The target is a Tox-REase-7 domain-containing protein from Corynebacterium auriscanis: MASGQGYVDHAAHWVDVLGLASHVKNKQLQRQIDALTPQQKGALGESIAKDTFAGQFDEANPRSSYAAISGKTRITDITLNNQSIVETKFVKKQGLTSQLKDGIAQAKAEKAAYHLVTAPETKLSGPLQTAIAEGQVVHHTMSESAIARTITTL

The starting design is an 85-residue helical minibinder: MSERERREALYRLQRSADSLEDARDAGGREARRVIREIRREAEAVYREGEDQVLRQFEDYLEEQDIPEAREVLRYVKRLRRRRRQ

The site on the target combines a helical patch around Pro38, Gln39 and Glu46, strand residues including Lys72 to Ile75 and Lys89, loops at Ala60 to Arg63 and Phe90 to Lys93, and the helical Ser98 and Gln99. The binder's first helix makes most of the contacts, while its second lies by target Pro38 and its third by target Lys72.

All structures and binding effects here are inferred by computation, and none is measured. Each step makes replacements in the parent, the best binder design so far.

## Step 1: Arg4Tyr and Glu41Asn

Binder Arg4, in the first helix, hydrogen-bonds to the backbone of target Ala60, and binder Glu41, in the second, to target Gln39. Arg4Tyr with Glu41Asn likely makes a far looser binder than the parent, and is dropped. The variant cannot be placed reliably on the target. Both hydrogen bonds may be lost, but neither replacement can be blamed alone.

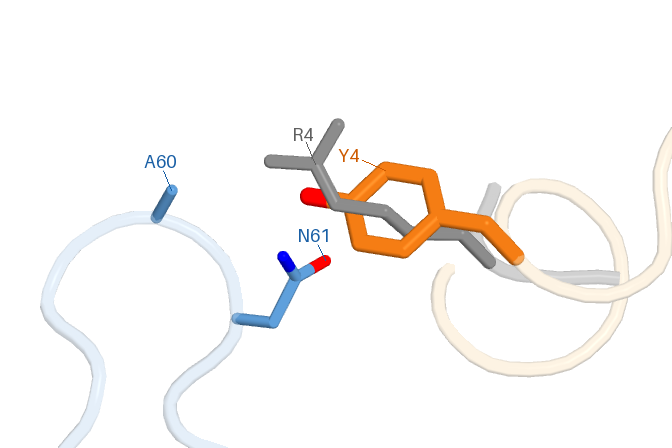
Arg4Tyr near target Ala60 and Asn61, with the old side chain gray, the new one orange and target residues blue. Here and below, any dashes link polar atoms that lie close in one sampled model; the discussion ignores those that don't recur across predictions.

## Step 2: Asp22Glu and Glu41Ser

Binder Asp22, in the first helix, rests against target Val91 and Lys92 and hydrogen-bonds to the latter's backbone; binder Glu41 bonds to target Gln39. Predicted affinity for the Asp22Glu and Glu41Ser variant goes down sharply, so the parent stays.

The serine keeps its hydrogen bond, but the glutamate now meets target Lys89 and Gln94. The binder shifts, and its Arg7 and Glu8 lose packing. Possibly the longer acid no longer fits against the loop.

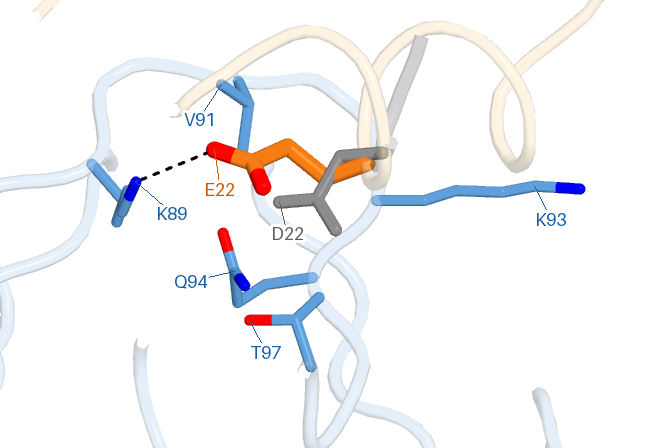
Asp22Glu with target Lys89, Val91, Lys93 and Gln94, the parent superposed on the new pose.

## Step 3: Ser19Asp and Gln56Glu

Binder Ser19, in the first helix, lies against target Pro38, and binder Gln56, in the third, grazes target Thr73. Following Ser19Asp and Gln56Glu, modelled affinity decreases greatly, and both are discarded.

In a shifted pose, the aspartate pairs with target Lys89 and the glutamate has no lasting partner. A carboxylate may be poorly suited to the nonpolar proline ring.

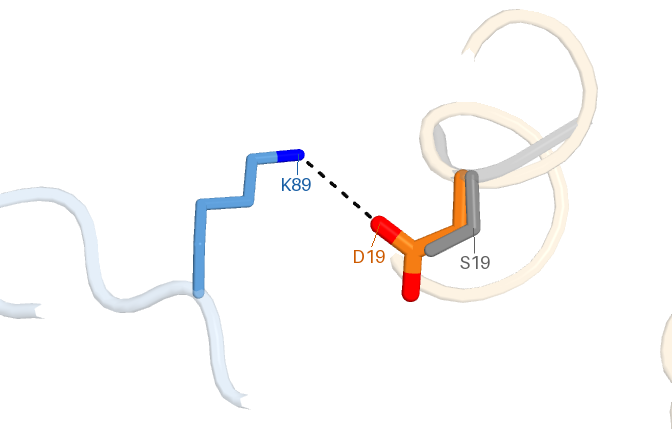
Ser19Asp with target Lys89, the parent superposed on the new pose.

## Step 4: Glu37Leu and Glu63Gln

Binder Glu37, in the second helix, just reaches target Pro38. Binder Glu63, in the third, lies against target Lys72, forms a salt bridge with Arg74 and hydrogen-bonds to Ser98. Under Glu37Leu and Glu63Gln, expected affinity goes down steeply, and the parent stands.

No dependable complex emerges. Glutamine preserves glutamate's shape without its charge, so losing the salt bridge is a plausible cause.

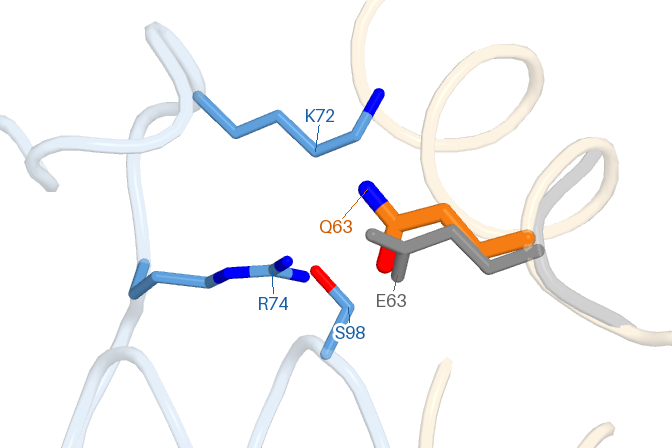
Glu63Gln with target Lys72, Arg74 and Ser98, overlaid on the parent's pose.

## Step 5: Glu8Arg and Ser19Asp

Binder Glu8, in the first helix, forms a salt bridge with target Arg63, while binder Ser19 touches target Pro38. Glu8Arg with Ser19Asp is predicted to make a much looser binder, and is set aside.

The binding mode is uncertain. Arginine facing arginine should be repulsive, although the aspartate could also contribute.

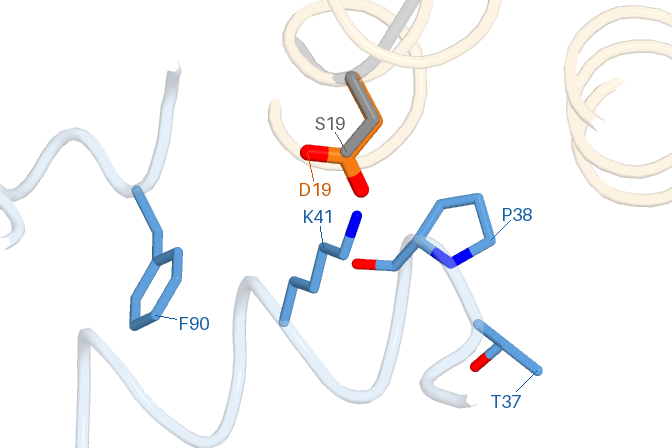
Ser19Asp with target Thr37, Pro38, Lys41 and Phe90, overlaid on the parent's pose.

## Step 6: Asp22Ser and Glu63Pro

Binder Asp22 holds the target's Val91 and Lys92, and binder Glu63 its Lys72, Arg74 and Ser98. Predicted affinity for the Asp22Ser and Glu63Pro variant falls far below that of the parent, which is kept.

The binder moves, with the serine bonding to target Gln94 and the proline touching only target Lys72. Two acids are gone from a basic surface, and proline probably strains the third helix too.

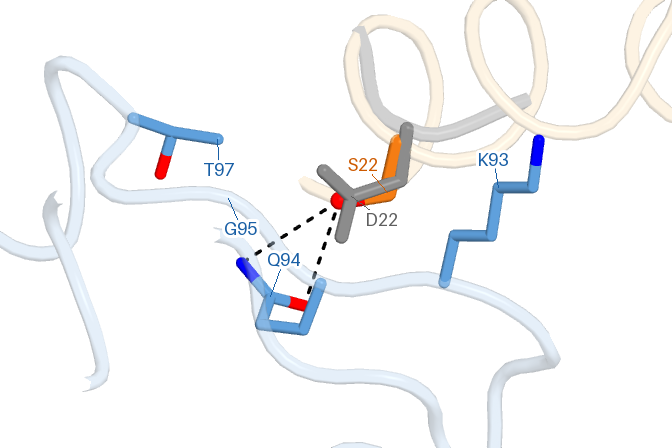
Asp22Ser with target Lys93, Gln94 and Thr97, the parent superposed on the new pose.

## Step 7: Arg7Tyr and Tyr11Gln

In the first helix, binder Arg7 lies across target Ser64 and Ile75, and binder Tyr11 sits among target Glu46, Arg63, Ile75 and Asp77. Computed affinity decreases greatly following Arg7Tyr and Tyr11Gln, and neither is retained.

The new contacts cannot be assigned. Glutamine probably cannot supply the ring's broad packing surface, though its effect is not isolated.

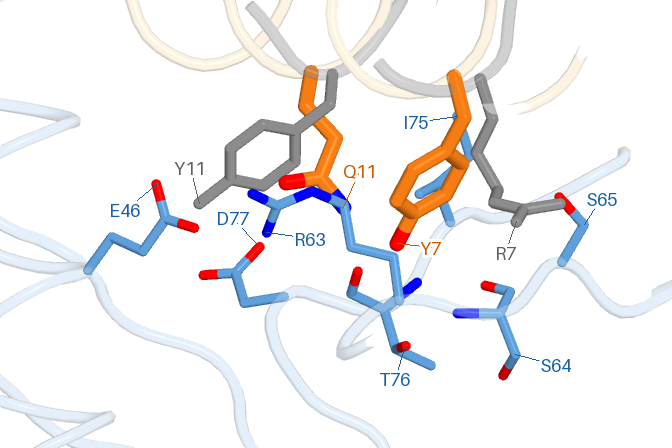
Tyr11Gln and Arg7Tyr with target Glu46, Arg63, Ser64, Ile75 and Asp77, overlaid on the parent's pose.

## Step 8: Glu37Asp

Binder Glu37 makes only glancing contact with target Pro38. Under Glu37Asp, predicted affinity holds about steady, and the parent is unchanged. The shorter acid brushes target Gln39 instead, which suggests that neither acid contributes much here.

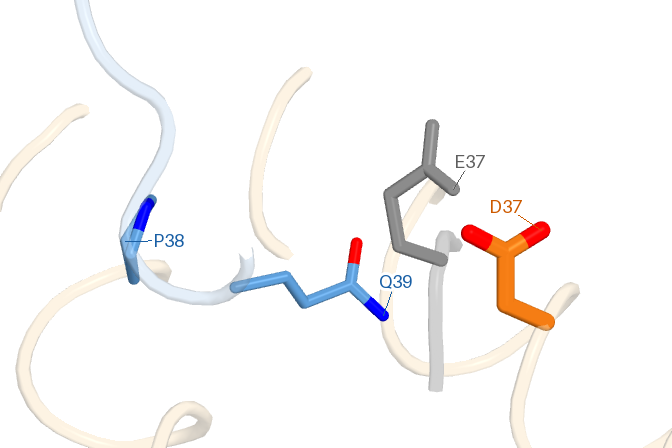
Glu37Asp beside target Pro38 and Gln39.

## Step 9: Arg4Met and Glu63Tyr

Binder Arg4 bonds to the target backbone at Ala60, and binder Glu63 pairs with target Arg74. Arg4Met with Glu63Tyr is expected to make a far looser binder than the parent, and is dropped.

The variant finds no convincing placement. This again points to a need for the acid at binder position 63, although the methionine could share the blame.

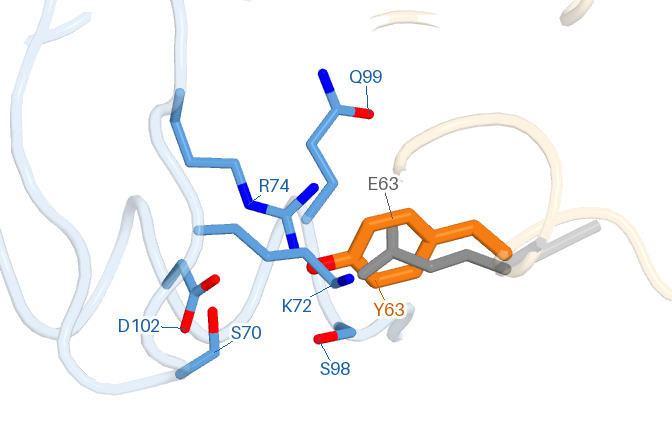
Glu63Tyr with target Lys72, Arg74, Ser98 and Gln99, overlaid on the parent's pose.

## Step 10: Gln14Asn and Glu37Leu

Binder Gln14, in the first helix, has no persistent target contact, and binder Glu37 skims target Pro38. Predicted affinity for the Gln14Asn and Glu37Leu variant goes up, and it becomes the parent.

The leucine settles against target Pro38, while the asparagine remains unengaged. Elsewhere, binder Glu21 pairs with target Lys93 and binder Asp59 meets target Lys72, though binder Tyr11 leaves target Ile75. Nonpolar packing on the proline is the likeliest reason, without being separable from Gln14Asn. That leucine is tolerated also casts suspicion on Glu63Gln in step 4.

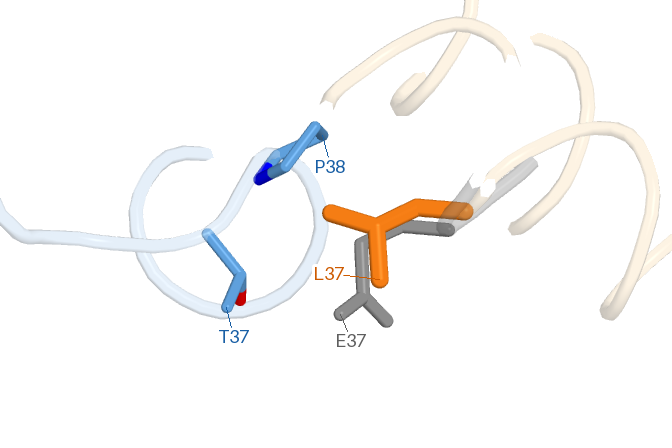
Glu37Leu beside target Thr37 and Pro38.

## Step 11: Gln56Ile

In this parent, binder Gln56 rests on target Thr73. Following Gln56Ile, modelled affinity increases, and the replacement is carried forward.

Isoleucine covers the same threonine, and binder Arg7 gains packing and a backbone hydrogen bond at target Arg63. A compact hydrophobic side chain probably suits the threonine's methyl group better than a flexible amide does.

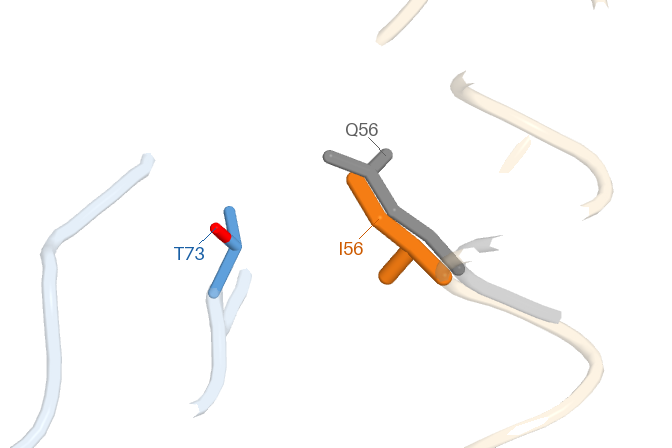
Gln56Ile beside target Thr73.

## Step 12: Glu8Ala and Leu10Ile

Binder Glu8 pairs with target Arg63, and nearby binder Leu10 presses on target Ile75. Under Glu8Ala and Leu10Ile, expected affinity goes down, so the parent stays.

The isoleucine retains the packing, but the alanine hardly reaches the arginine, and binder Tyr60 loses a hydrogen bond to target Gln99. The missing salt bridge is the simplest explanation, consistent with step 5.

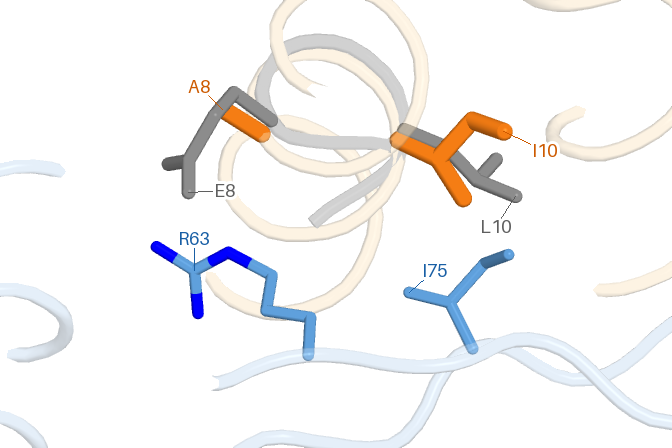
Glu8Ala and Leu10Ile with target Arg63 and Ile75.

## Step 13: Arg4Tyr and Asp59Trp

Binder Arg4 now only grazes target Ala60 and Asn61, while binder Asp59, in the third helix, lies against target Lys72. Arg4Tyr with Asp59Trp is predicted to make a looser binder, and is not kept.

The tyrosine stays peripheral, and the tryptophan spans target Lys72 and Thr73. However, binder Glu63 loses its packing on that lysine, and binder Asp22 its packing on target Val91. The indole may crowd its neighbours, besides removing an acid next to a lysine.

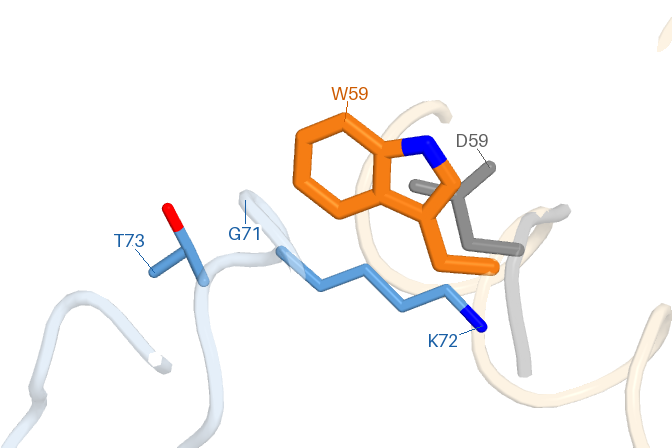
Asp59Trp with target Gly71, Lys72 and Thr73.

## Step 14: Ser19Phe and Asp25Glu

Binder Ser19 touches target Pro38, and binder Asp25, further along the first helix, scarcely reaches target Lys93. Predicted affinity for the Ser19Phe and Asp25Glu variant goes up, making it the parent.

The phenyl ring nestles among target Pro38, Lys41, Gly42 and Val91, and the glutamate forms a salt bridge with target Lys93. Binder Arg15 also gains a hydrogen bond to the backbone of target Gly42. Buried nonpolar surface and the acid's longer reach could both help.

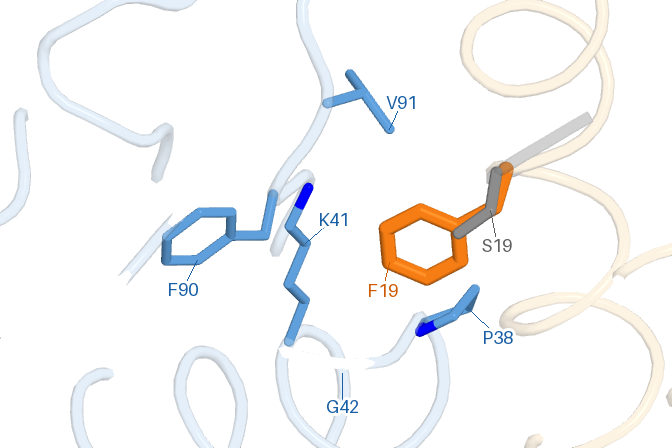
Ser19Phe with target Pro38, Lys41, Gly42, Phe90 and Val91.

## Step 15: Asp18Tyr and Glu41Tyr

Binder Asp18, in the first helix, forms a salt bridge with target Lys89, whereas binder Glu41 now merely brushes target Gln39. Following Asp18Tyr and Glu41Tyr, computed affinity decreases sharply, and the parent stands.

No trustworthy pose results. Exchanging a small, paired acid for a bulky ring seems the more costly change, though the two are not separated.

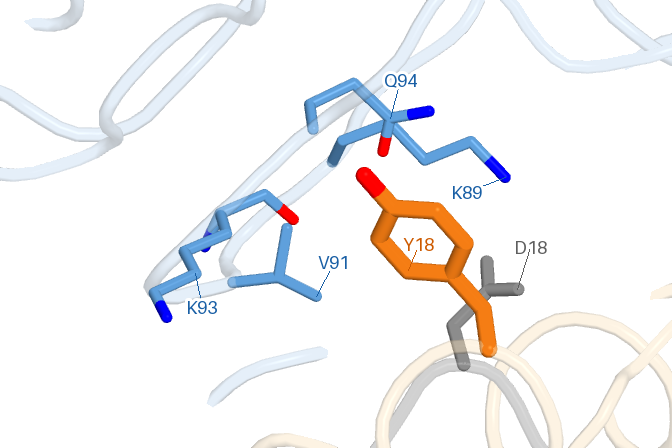
Asp18Tyr with target Lys89, Val91, Lys93 and Gln94, overlaid on the parent's pose.

## Step 16: Leu10Pro

Binder Leu10 makes a hydrophobic contact with target Ile75. Under Leu10Pro, predicted affinity goes down steeply, and the replacement is discarded.

The complex is no longer well defined. Proline lacks the backbone amide hydrogen a helix needs, so it probably distorts the main binding helix while also giving up leucine's packing.

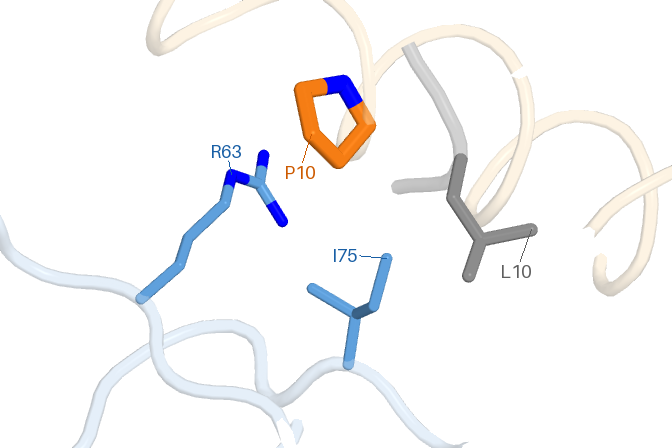
Leu10Pro with target Arg63 and Ile75.

## Step 17: Arg4Met and Arg7His

Binder Arg4 skims target Ala60 and Asn61. Binder Arg7 covers target Ser64 and Ile75 and bonds to the backbone of target Arg63. Arg4Met with Arg7His is expected to leave the binder neither tighter nor looser, so the parent remains.

The methionine meets target Asn61. The histidine keeps the arginine's packing partners and hydrogen-bonds to target Ser65 instead, while binder Glu8 loses packing on target Arg63 and approaches the like-charged target Glu46. Gains and losses may cancel.

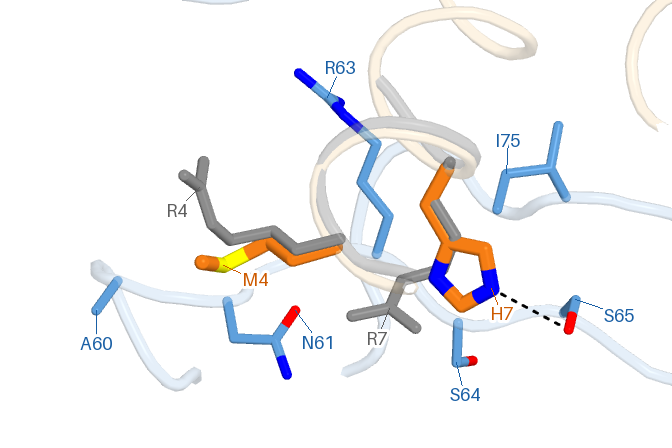
Arg7His and Arg4Met with target Asn61, Arg63, Ser64, Ser65 and Ile75.

## Step 18: Leu10Lys and Glu63Lys

Binder Leu10 sits on target Ile75, and binder Glu63 now pairs with both target Lys72 and Arg74. Predicted affinity for the Leu10Lys and Glu63Lys variant drops greatly, and it is set aside.

Its placement is unresolved. One lysine would face a hydrophobic side chain and the other a positive patch, and either mismatch could explain the loss.

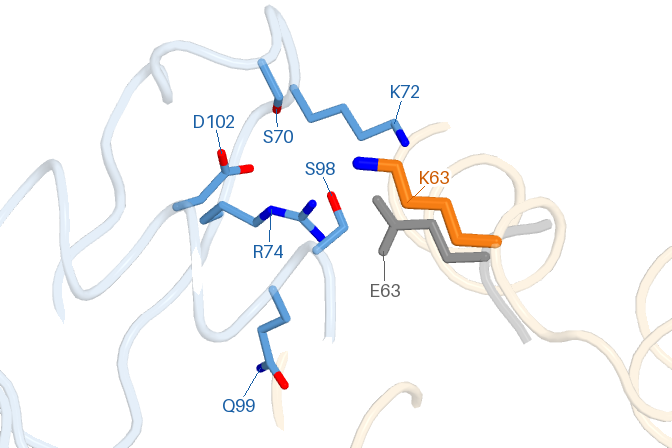
Glu63Lys with target Lys72, Arg74, Ser98 and Gln99, overlaid on the parent's pose.

## The final design and what the target wants

The best design comes from step 14. It carries Gln14Asn, Ser19Phe, Asp25Glu, Glu37Leu and Gln56Ile, and is predicted to bind far better than the start, with a confidently modelled interface.

Its sequence is: MSERERREALYRLNRSADFLEDAREAGGREARRVIRLIRREAEAVYREGEDQVLRIFEDYLEEQDIPEAREVLRYVKRLRRRRRQ

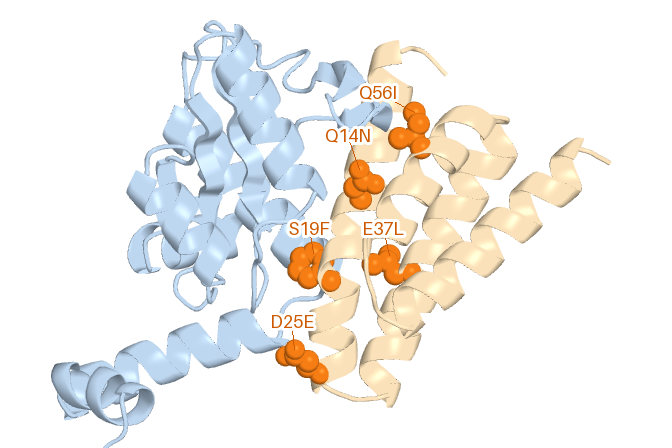
The final complex, with the target pale blue, the binder pale orange and side chains that differ from the start as orange spheres.

The predictions favor acids facing this target's basic residues: binder Glu8 at target Arg63, Asp18 at target Lys89, Glu25 at target Lys93, and Glu63 at target Lys72 and Arg74. The short Asp22 appears to suit the target backbone at Lys92.

They also favor nonpolar or aromatic packing between those charges: binder Leu10 on target Ile75, Tyr11 against target Glu46, Arg63 and Asp77, Phe19 between target Pro38 and Val91, and Ile56 on target Thr73. Binder Leu37, first modelled on target Pro38, ends up against target Gln39. Only Gln56Ile has its benefit isolated, since the other gains come in pairs.

Binder positions 4 and 7 have some latitude, accepting methionine and histidine together. Otherwise, the predictions argue against neutralizing or reversing the paired acids, especially Glu63, against charged residues at the binder's packing positions 10, 19 and 56, and against proline within its contacting helices.